User: How does this antibody Fv sit on its target, TonB from Enterobacteriaceae?

Target: MKKGFIGTIFLCGMLLGCSSPAKNPHPKLLYSLPPAYPYYAQANRIEGDVSVRYNVGVDGKISKVWILKSEPQHLFDSAVIAAMAQWRYETNKPSQGLTKTIYFKLQAPSE

Starting design: VH: EVQLVQSGAEVKKPGASVKVSCKASGYNSLFDAIHWVRQAPGQGLEWIGYINPAIGVTTYARKFQGRVTMTADTSTSTVYMELSSLRSEDTAVYYCARESIDEYNALAYWGQGTLVTVSS VL: DVQVTQSPSSLSASVGDRVTITCRSSQSLVTEDGRLLLSWYLHKPGKAPQLLIYEASKRASGVPDRFSGSGSGTDFTLTISSLQPEDFATYYCQQAYNDILTFGQGTKVEIK

Predicted starting complex, target first:
């Protein structure tokens, strides 16, 4: 059951003494918090998204960020940047040109 | 439009420090990284490092680690580069330069340059 | 650090000539989304450098179409299809792998 699933991962890592880390070239995201919902947007029930390009440095922190698209324009940008500044990735796996879209959604009452 | 305006020329003695300013204008002028590049007489372009004030990141070229400090004042949209323990080899024109979203990982906008002369 | 090496170090050419400058990187300059971290600049004495080409092949705003870039991975080329009097300058390639920038040593293009 769970052990067989774990055994498969172990065999891939062990079996390939020259195993290609290329199958896992991206750093793993270890810590993140969602962006704070901007008060103006929440009060007016505005939803949206921000698409970013970013780099992860050898220290596992984001080293550069670009806002590729934001809807509504500008409204969510600062919240996304502030959140990304707190993200932590694996160290020693620097990567450039990563992309992500962050969505701002207001939850309807489920109950 | 984006503009980068640098402080004026400086003359320094060996062992002193110099602090060059770069004021950025335009929309969201400090979201993108601001880089510093120099050219000594008869030499090519040499990258010193960058500061990204929006995410609180600085990165320095290995050659300059320990001698360079970059800071920002977001209220005035100004970044600073301070180089300490000056030597005659540090005589150069120092440029600030800015990336742009449209011209990915490239230095699209340049300041006018600041001549720093180190002489005894 | 990634090193880039330009060739030639200098060349002499006449107006109208086709000029080709190469830049070789010590390792691949491809991002996770497939973009190339190689740019080209023009630099004249007394002026700030001017961005010509970014992402190996894309012209910067306002750059004439006689300038073109090509290449992949580790080998890159700047071509000036028909040299103009204002093109006599020093040209630099620049890589940006892992947010560390390195310029090539420069290629001086002189009038013959």
């Amino acid at each position: 059951m769970k052990k067989g699933f774990i055994g498969t991962i172990f065999l891939c890592g062990m079996l390939l003494g020259c195993s290609s880390p290329a199958k896992n070239p991206h750093p793993k995201l270890l810590y993140s918090l969602p962006p704070a919902y901007p008060y103006y947007a929440q009060a007016n029930r505005i939803e949206g998204d921000v698409s970013v390009r970013y780099n992860v440095g050898v220290d596992g922190k984001i080293s550069k960020v670009w806002i590729l698209k934001s809807e509504p324009q500008h409204l969510f940008d600062s919240a996304v940047i502030a959140a990304m500044a707190q993200w932590r990735y694996e160290t020693n796996k620097p990567s450039q040109g990563l992309t992500k879209t962050i969505y701002f959604k207001l939850q309807a009452p489920s109950e | 439009e984006v503009q980068l305006v640098q402080s004026g020329a400086e003359v320094k003695k060996p062992g002193a420090s110099v602090k060059v300013s770069c004021k950025a204008s335009g929309y969201n002028s400090l979201f993108d990284a601001i880089h510093w590049v120099r050219q000594a007489p008869g030499q090519g372009l040499e990258w010193i490092g960058y500061i990204n004030p929006a995410i609180g990141v600085t990165t320095y070229a290995r050659k300059f680690q320990g001698r360079v400090t970059m800071t920002a004042d977001t209220s005035t949209s100004t970044v600073y580069m301070e180089l300490s323990s000056l030597r005659s080899e540090d005589t150069a024109v120092y440029y600030c330069a800015r990336e742009s979203i449209d011209e990915y990982n490239a230095l699209a906008y340049w300041g006018q340059g600041t001549l720093v002369t180190v002489s005894s | 650090d990634v090193q880039v090496t330009q060739s030639p170090s200098s060349l002499s050419a006449s107006v109208g000539d086709r000029v080709t400058i190469t830049c070789r990187s010590s390792q691949s300059l491809v991002t996770e989304d497939g973009r190339l971290l190689l740019s080209w600049y023009l630099h004249k004495p007394g002026k700030a450098p001017q961005l010509l080409i970014y992402e190996a092949s894309k012209r910067a705003s306002g750059v004439p179409d006689r300038f073109s870039g090509s290449g992949s991975g580790t080998d890159f080329t700047l071509t000036i299809s028909s040299l103009q009097p204002e093109d006599f300058a020093t040209y630099y390639c620049q890589q940006a792998y892992n947010d560390i920038l390195t310029f090539g040593q420069g290629t001086k293009v002189e009038i013959k």

Expert: VH Glu99 and VL Asp99 form salt bridges with target Lys64, while VH Tyr104 and VH Asn105 rest against target Trp66. VH Phe31 and VH Ile55 reach a target helix, and the VL loops meet the region around target Gln96. Every structure here, and every gain, loss or tie, is a computational estimate rather than a measurement.

Numbering is sequential along each chain. Binder residues carry VH or VL, and the rest are the target's. Each variant is built on and compared with the incumbent, the best design so far.

User: How does VH tyrosine 27 to leucine, with VH tyrosine 50 to glutamine, look for binding?

Expert: Unremarkable, with predicted binding about unchanged, so the starting design stays. VH Leu27 gives up the tyrosine's hydrogen bond and packing with His74. VH Gln50 hydrogen-bonds to Lys64 instead of the Ser63 backbone, and VL Asp99 loses its salt bridge. The contacts do not explain why these losses cost so little.

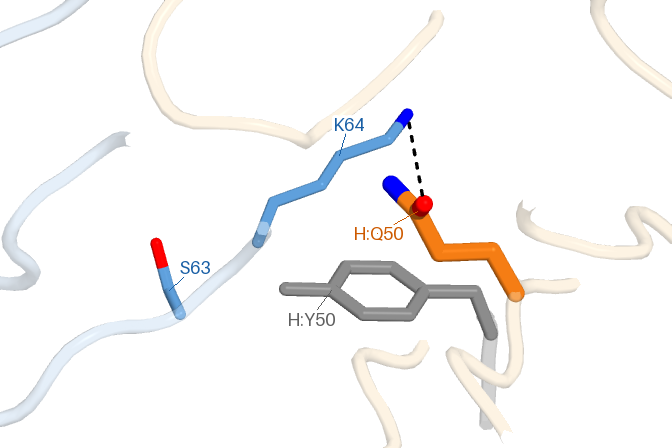
VH tyrosine 50 to glutamine, with the old side chain gray, the new one orange, and target Ser63 and Lys64 blue. Dashes in these pictures mark polar contacts in a single prediction; the text follows the consensus of the predictions, so the two can differ.

User: Is VH glutamate 99 to methionine, with VL asparagine 98 to isoleucine, an upgrade or a downgrade?

Expert: A large predicted downgrade. Methionine cannot keep the salt bridge to Lys64, and isoleucine replaces a residue that touches Pro94 and makes a backbone hydrogen bond to Gln96. The lost charge pair may matter, but the variant has no reliable placement from which to read new contacts.

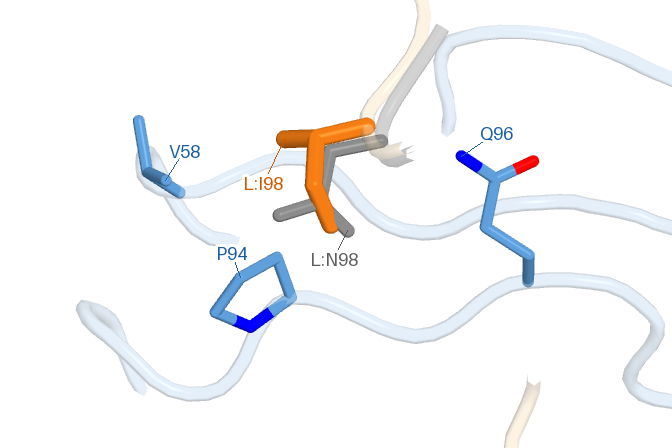
VL asparagine 98 to isoleucine, near target Pro94 and Gln96.

User: Which direction does binding move with VH glutamate 99 to lysine and VL aspartate 33 to leucine?

Expert: Sharply downward, in the prediction. The original acids pair with Lys64 and Arg53, respectively. Lysine could repel the former, and leucine offers the latter no charge, though how this variant sits is uncertain.

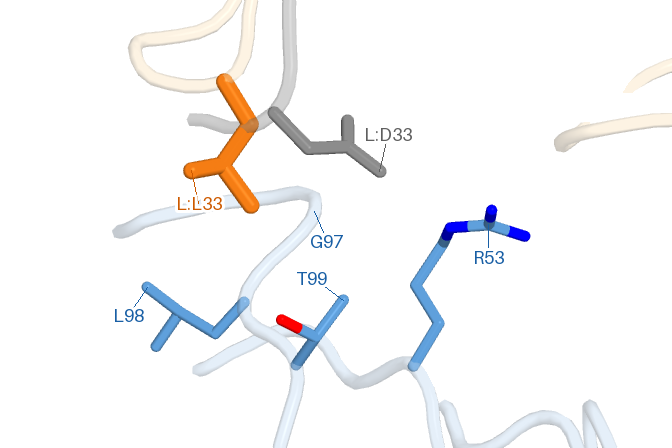
VL aspartate 33 to leucine, overlaid on the incumbent's pose beside target Arg53 and Gly97.

User: How does VH tyrosine 27 to phenylalanine, with VH asparagine 105 to arginine, fare against the incumbent?

Expert: It is predicted to fare far worse. Phenylalanine lacks the hydroxyl for hydrogen bonding to His74, and arginine may be too long beside Trp66 or too positive near Lys64. Without a trustworthy modelled arrangement, both explanations are tentative.

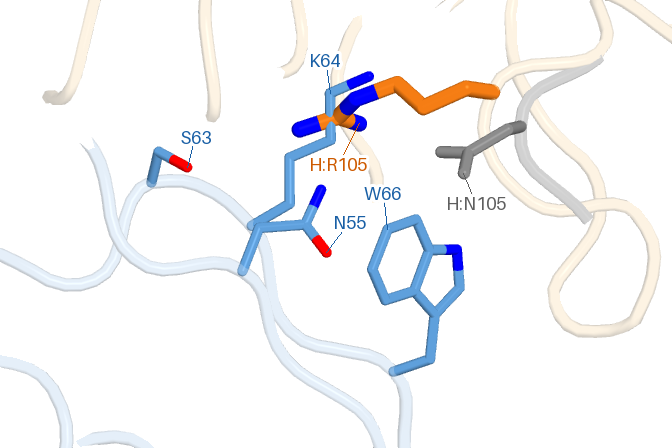
VH asparagine 105 to arginine, overlaid on the incumbent's pose beside target Lys64 and Trp66.

User: Do VH aspartate 32 to tyrosine and VH isoleucine 101 to proline tighten or loosen the complex?

Expert: They tighten the modelled complex, and both carry forward. VH Tyr32 packs against Trp66, which the aspartate only grazes. VH Pro101 also meets Trp66, whereas the isoleucine lies against Ile67 and Leu68. Surrounding the tryptophan with rings plausibly outweighs some lost contact with Ser63, though neither substitution can be credited alone.

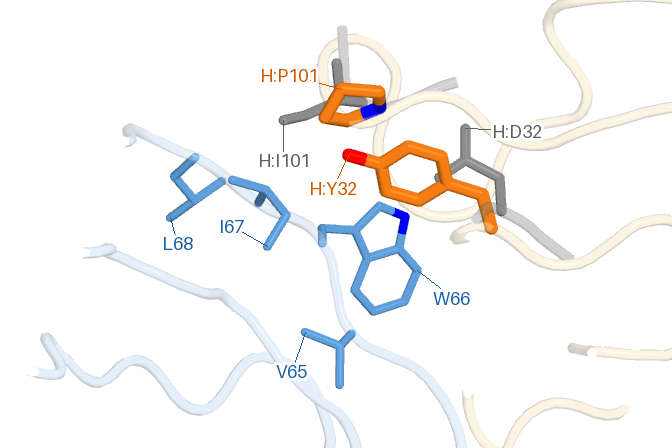
VH aspartate 32 to tyrosine and VH isoleucine 101 to proline, with target Trp66, Ile67 and Leu68.

User: How do VL threonine 31 to asparagine and VL aspartate 99 to asparagine look?

Expert: Poor; predicted binding deteriorates. VL Asn31 largely loses the threonine's contact with Gln96. VL Asn99 keeps the hydrogen bonds to Asn55 and Ser63 but, being neutral, forfeits the Lys64 salt bridge. This suggests that the charge matters, although its effect is not isolated.

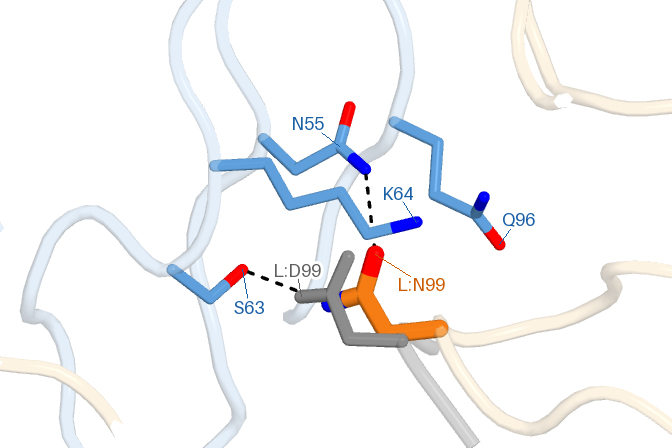
VL aspartate 99 to asparagine, among target Asn55, Ser63 and Lys64.

User: Is VH phenylalanine 31 to glutamate an upgrade or a downgrade?

Expert: A steep downgrade in computed binding. The phenyl ring covers Asp77, Ser78 and Ile81 on the helix. Glutamate loses that packing and puts a negative charge near Asp77, so repulsion probably compounds the loss.

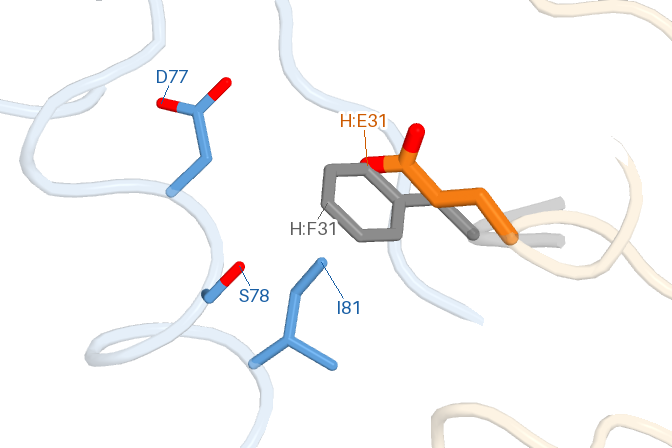
VH phenylalanine 31 to glutamate, facing target Asp77, Ser78 and Ile81.

User: Which way does binding move with VH isoleucine 55 to leucine and VL alanine 96 to serine?

Expert: Upward, by prediction, making this the incumbent. VH Leu55 keeps the isoleucine's contacts with Ile62, Val65 and Ala85 and adds Ser63 and Lys64, while VH Tyr50 regains its hydrogen bond to the Ser63 backbone. VL position 96 only brushes Gln96 either way. Leucine's branching may suit this largely nonpolar patch better, but the serine could also contribute.

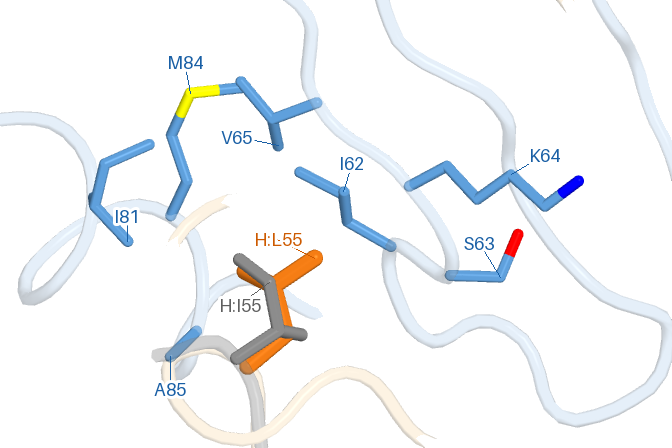
VH isoleucine 55 to leucine, with target Ile62, Ser63, Lys64, Val65 and Ala85.

User: Briefly, how does VH asparagine 105 to tyrosine, with VL aspartate 99 to asparagine, fare?

Expert: Much worse in the model. VH Tyr105 still touches Trp66 but lacks the hydrogen bond that the incumbent's asparagine makes to Lys64. VL Asn99 again drops the salt bridge to that lysine. Lost charge and added bulk may both contribute.

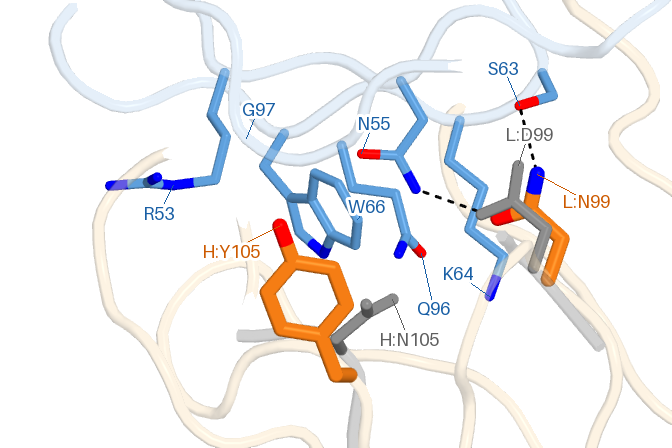
VH asparagine 105 to tyrosine and VL aspartate 99 to asparagine, around target Asn55, Lys64 and Trp66.

User: Does VH asparagine 105 to proline tighten or loosen the complex?

Expert: It tightens the predicted complex and joins the incumbent. Proline stays against Trp66, and VH Tyr32 gains contact with Val65. The asparagine's hydrogen bond to Lys64 disappears, as do those from VH Tyr104 to Asn55 and Gly97, so these seem dispensable. A compact, rigid ring may settle the loop in a way that arginine and tyrosine cannot.

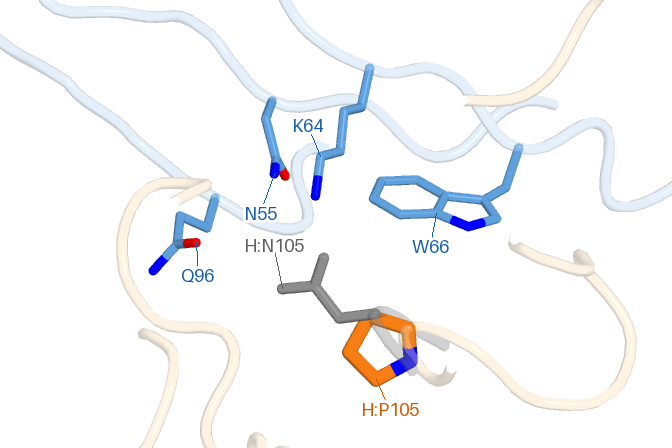
VH asparagine 105 to proline, beside target Lys64 and Trp66.

User: How do VH serine 100 to threonine and VL aspartate 99 to leucine look?

Expert: Very poor; expected binding falls a long way. VH Ser100 hardly reaches Trp66, whereas VL Asp99 bonds with Asn55, Ser63 and Lys64. Leucine's side chain cannot supply those polar interactions, making it the likelier cause, but the variant cannot be placed with confidence.

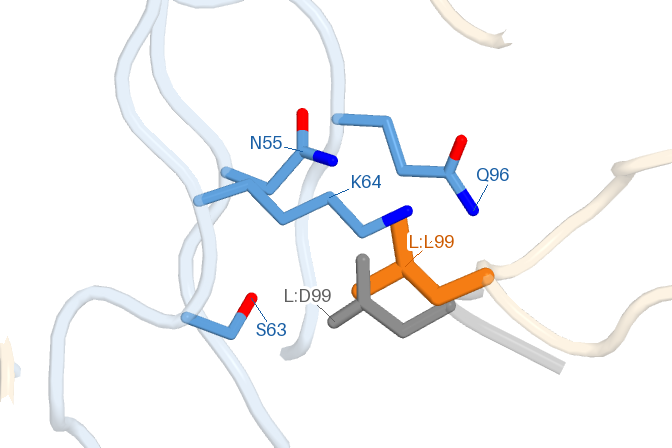
VL aspartate 99 to leucine, with target Asn55, Ser63 and Lys64.

User: Is VL threonine 31 to serine an upgrade or a downgrade?

Expert: Neither; it is a predicted sideways move, and the threonine stays. Serine rests against Gln96, which threonine only skims in the incumbent, and VL Glu32 gains contacts with Gln96 and Leu98. These additions bring no evident benefit.

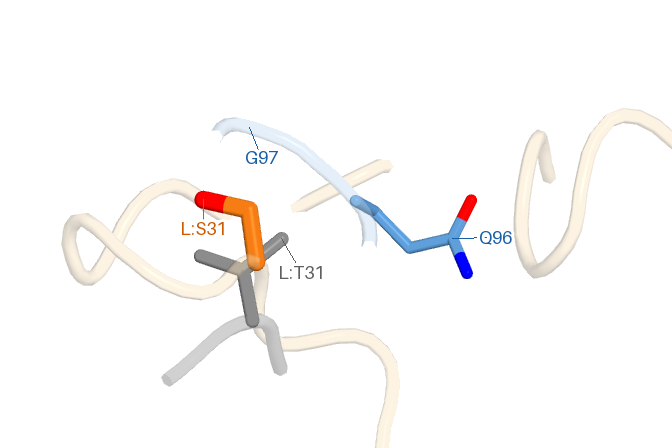
VL threonine 31 to serine, near target Gln96 and Gly97.

User: Where does binding go with VH tyrosine 32 to phenylalanine and VH valine 57 to proline?

Expert: Far downward, as computed. VH Phe32 keeps Trp66 but loses Val65. VH Pro57 retains little of the valine's packing against Ser63, and VH Tyr50 loses its hydrogen bond there. Either the missing hydroxyl or proline's backbone constraint could be responsible.

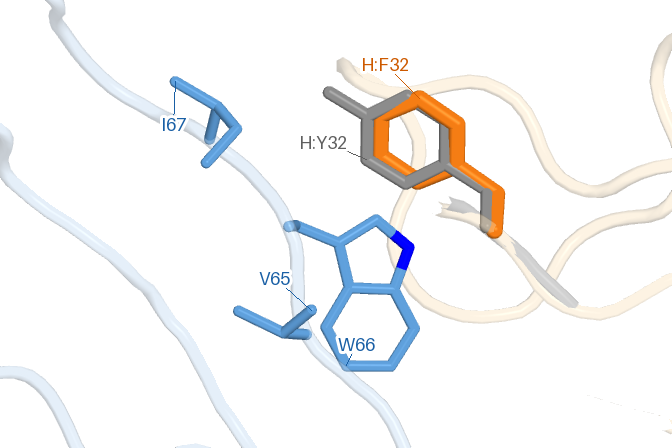
VH tyrosine 32 to phenylalanine, beside target Val65 and Trp66.

User: How does VH tyrosine 32 to valine, with VL asparagine 98 to glutamine, compare with the incumbent?

Expert: It is predicted to fare much worse. The smaller VH Val32 scarcely reaches Val65 and misses Trp66, which also loses contact with VH Glu99 and VH Pro101. VL Gln98 keeps the backbone hydrogen bond to Gln96 and adds packing there and at Pro94, apparently too little to compensate.

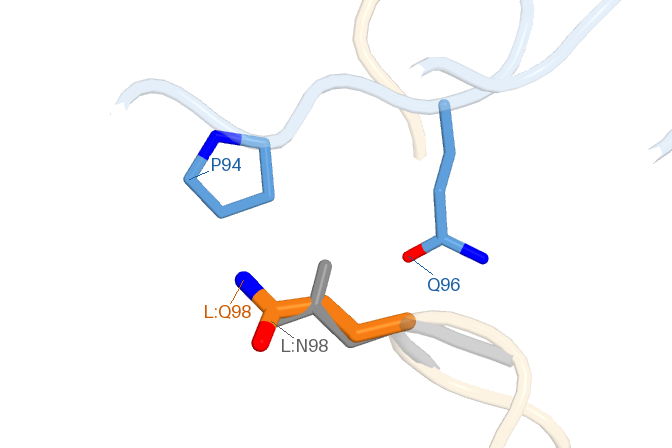
VL asparagine 98 to glutamine, next to target Pro94 and Gln96.

User: Which design is best overall?

Expert: The one carrying VH Tyr32, VH Leu55, VH Pro101, VH Pro105 and VL Ser96. Its predicted binding is far better than the starting design's, and its interface is modelled with confidence.

Final design: VH: EVQLVQSGAEVKKPGASVKVSCKASGYNSLFYAIHWVRQAPGQGLEWIGYINPALGVTTYARKFQGRVTMTADTSTSTVYMELSSLRSEDTAVYYCARESPDEYPALAYWGQGTLVTVSS VL: DVQVTQSPSSLSASVGDRVTITCRSSQSLVTEDGRLLLSWYLHKPGKAPQLLIYEASKRASGVPDRFSGSGSGTDFTLTISSLQPEDFATYYCQQSYNDILTFGQGTKVEIK

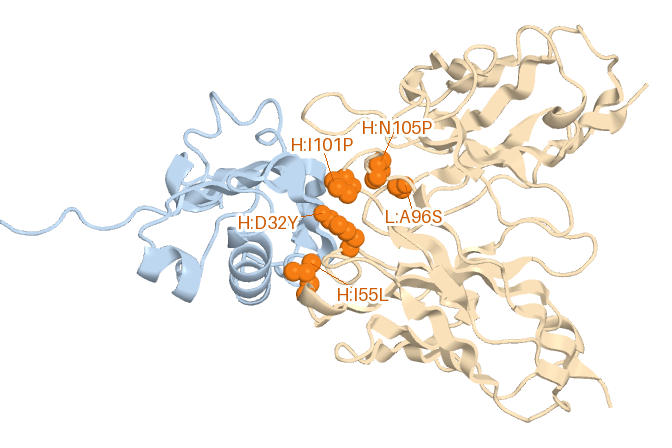
The final complex, with the target pale blue, the binder pale orange and side chains that differ from the start as orange spheres.

User: What does this target want from a binder?

Expert: The predictions favor acids at VH 99 and VL 99 to pair with Lys64, and rings around Trp66: tyrosine at VH 32 and prolines at VH 101 and VH 105. They also favor phenylalanine at VH 31 against the helix, and leucine at VH 55 against Ile62, Val65 and Ala85. Of these preferences, only those at VH 31 and VH 105 rest on single substitutions.

They disfavor removing the acids beside Lys64 or placing one near Asp77. Paired substitutions also caution against bulky residues at VH 105, smaller ones at VH 32 and proline at VH 57. Extra contact around Gln96 shows no clear predicted reward.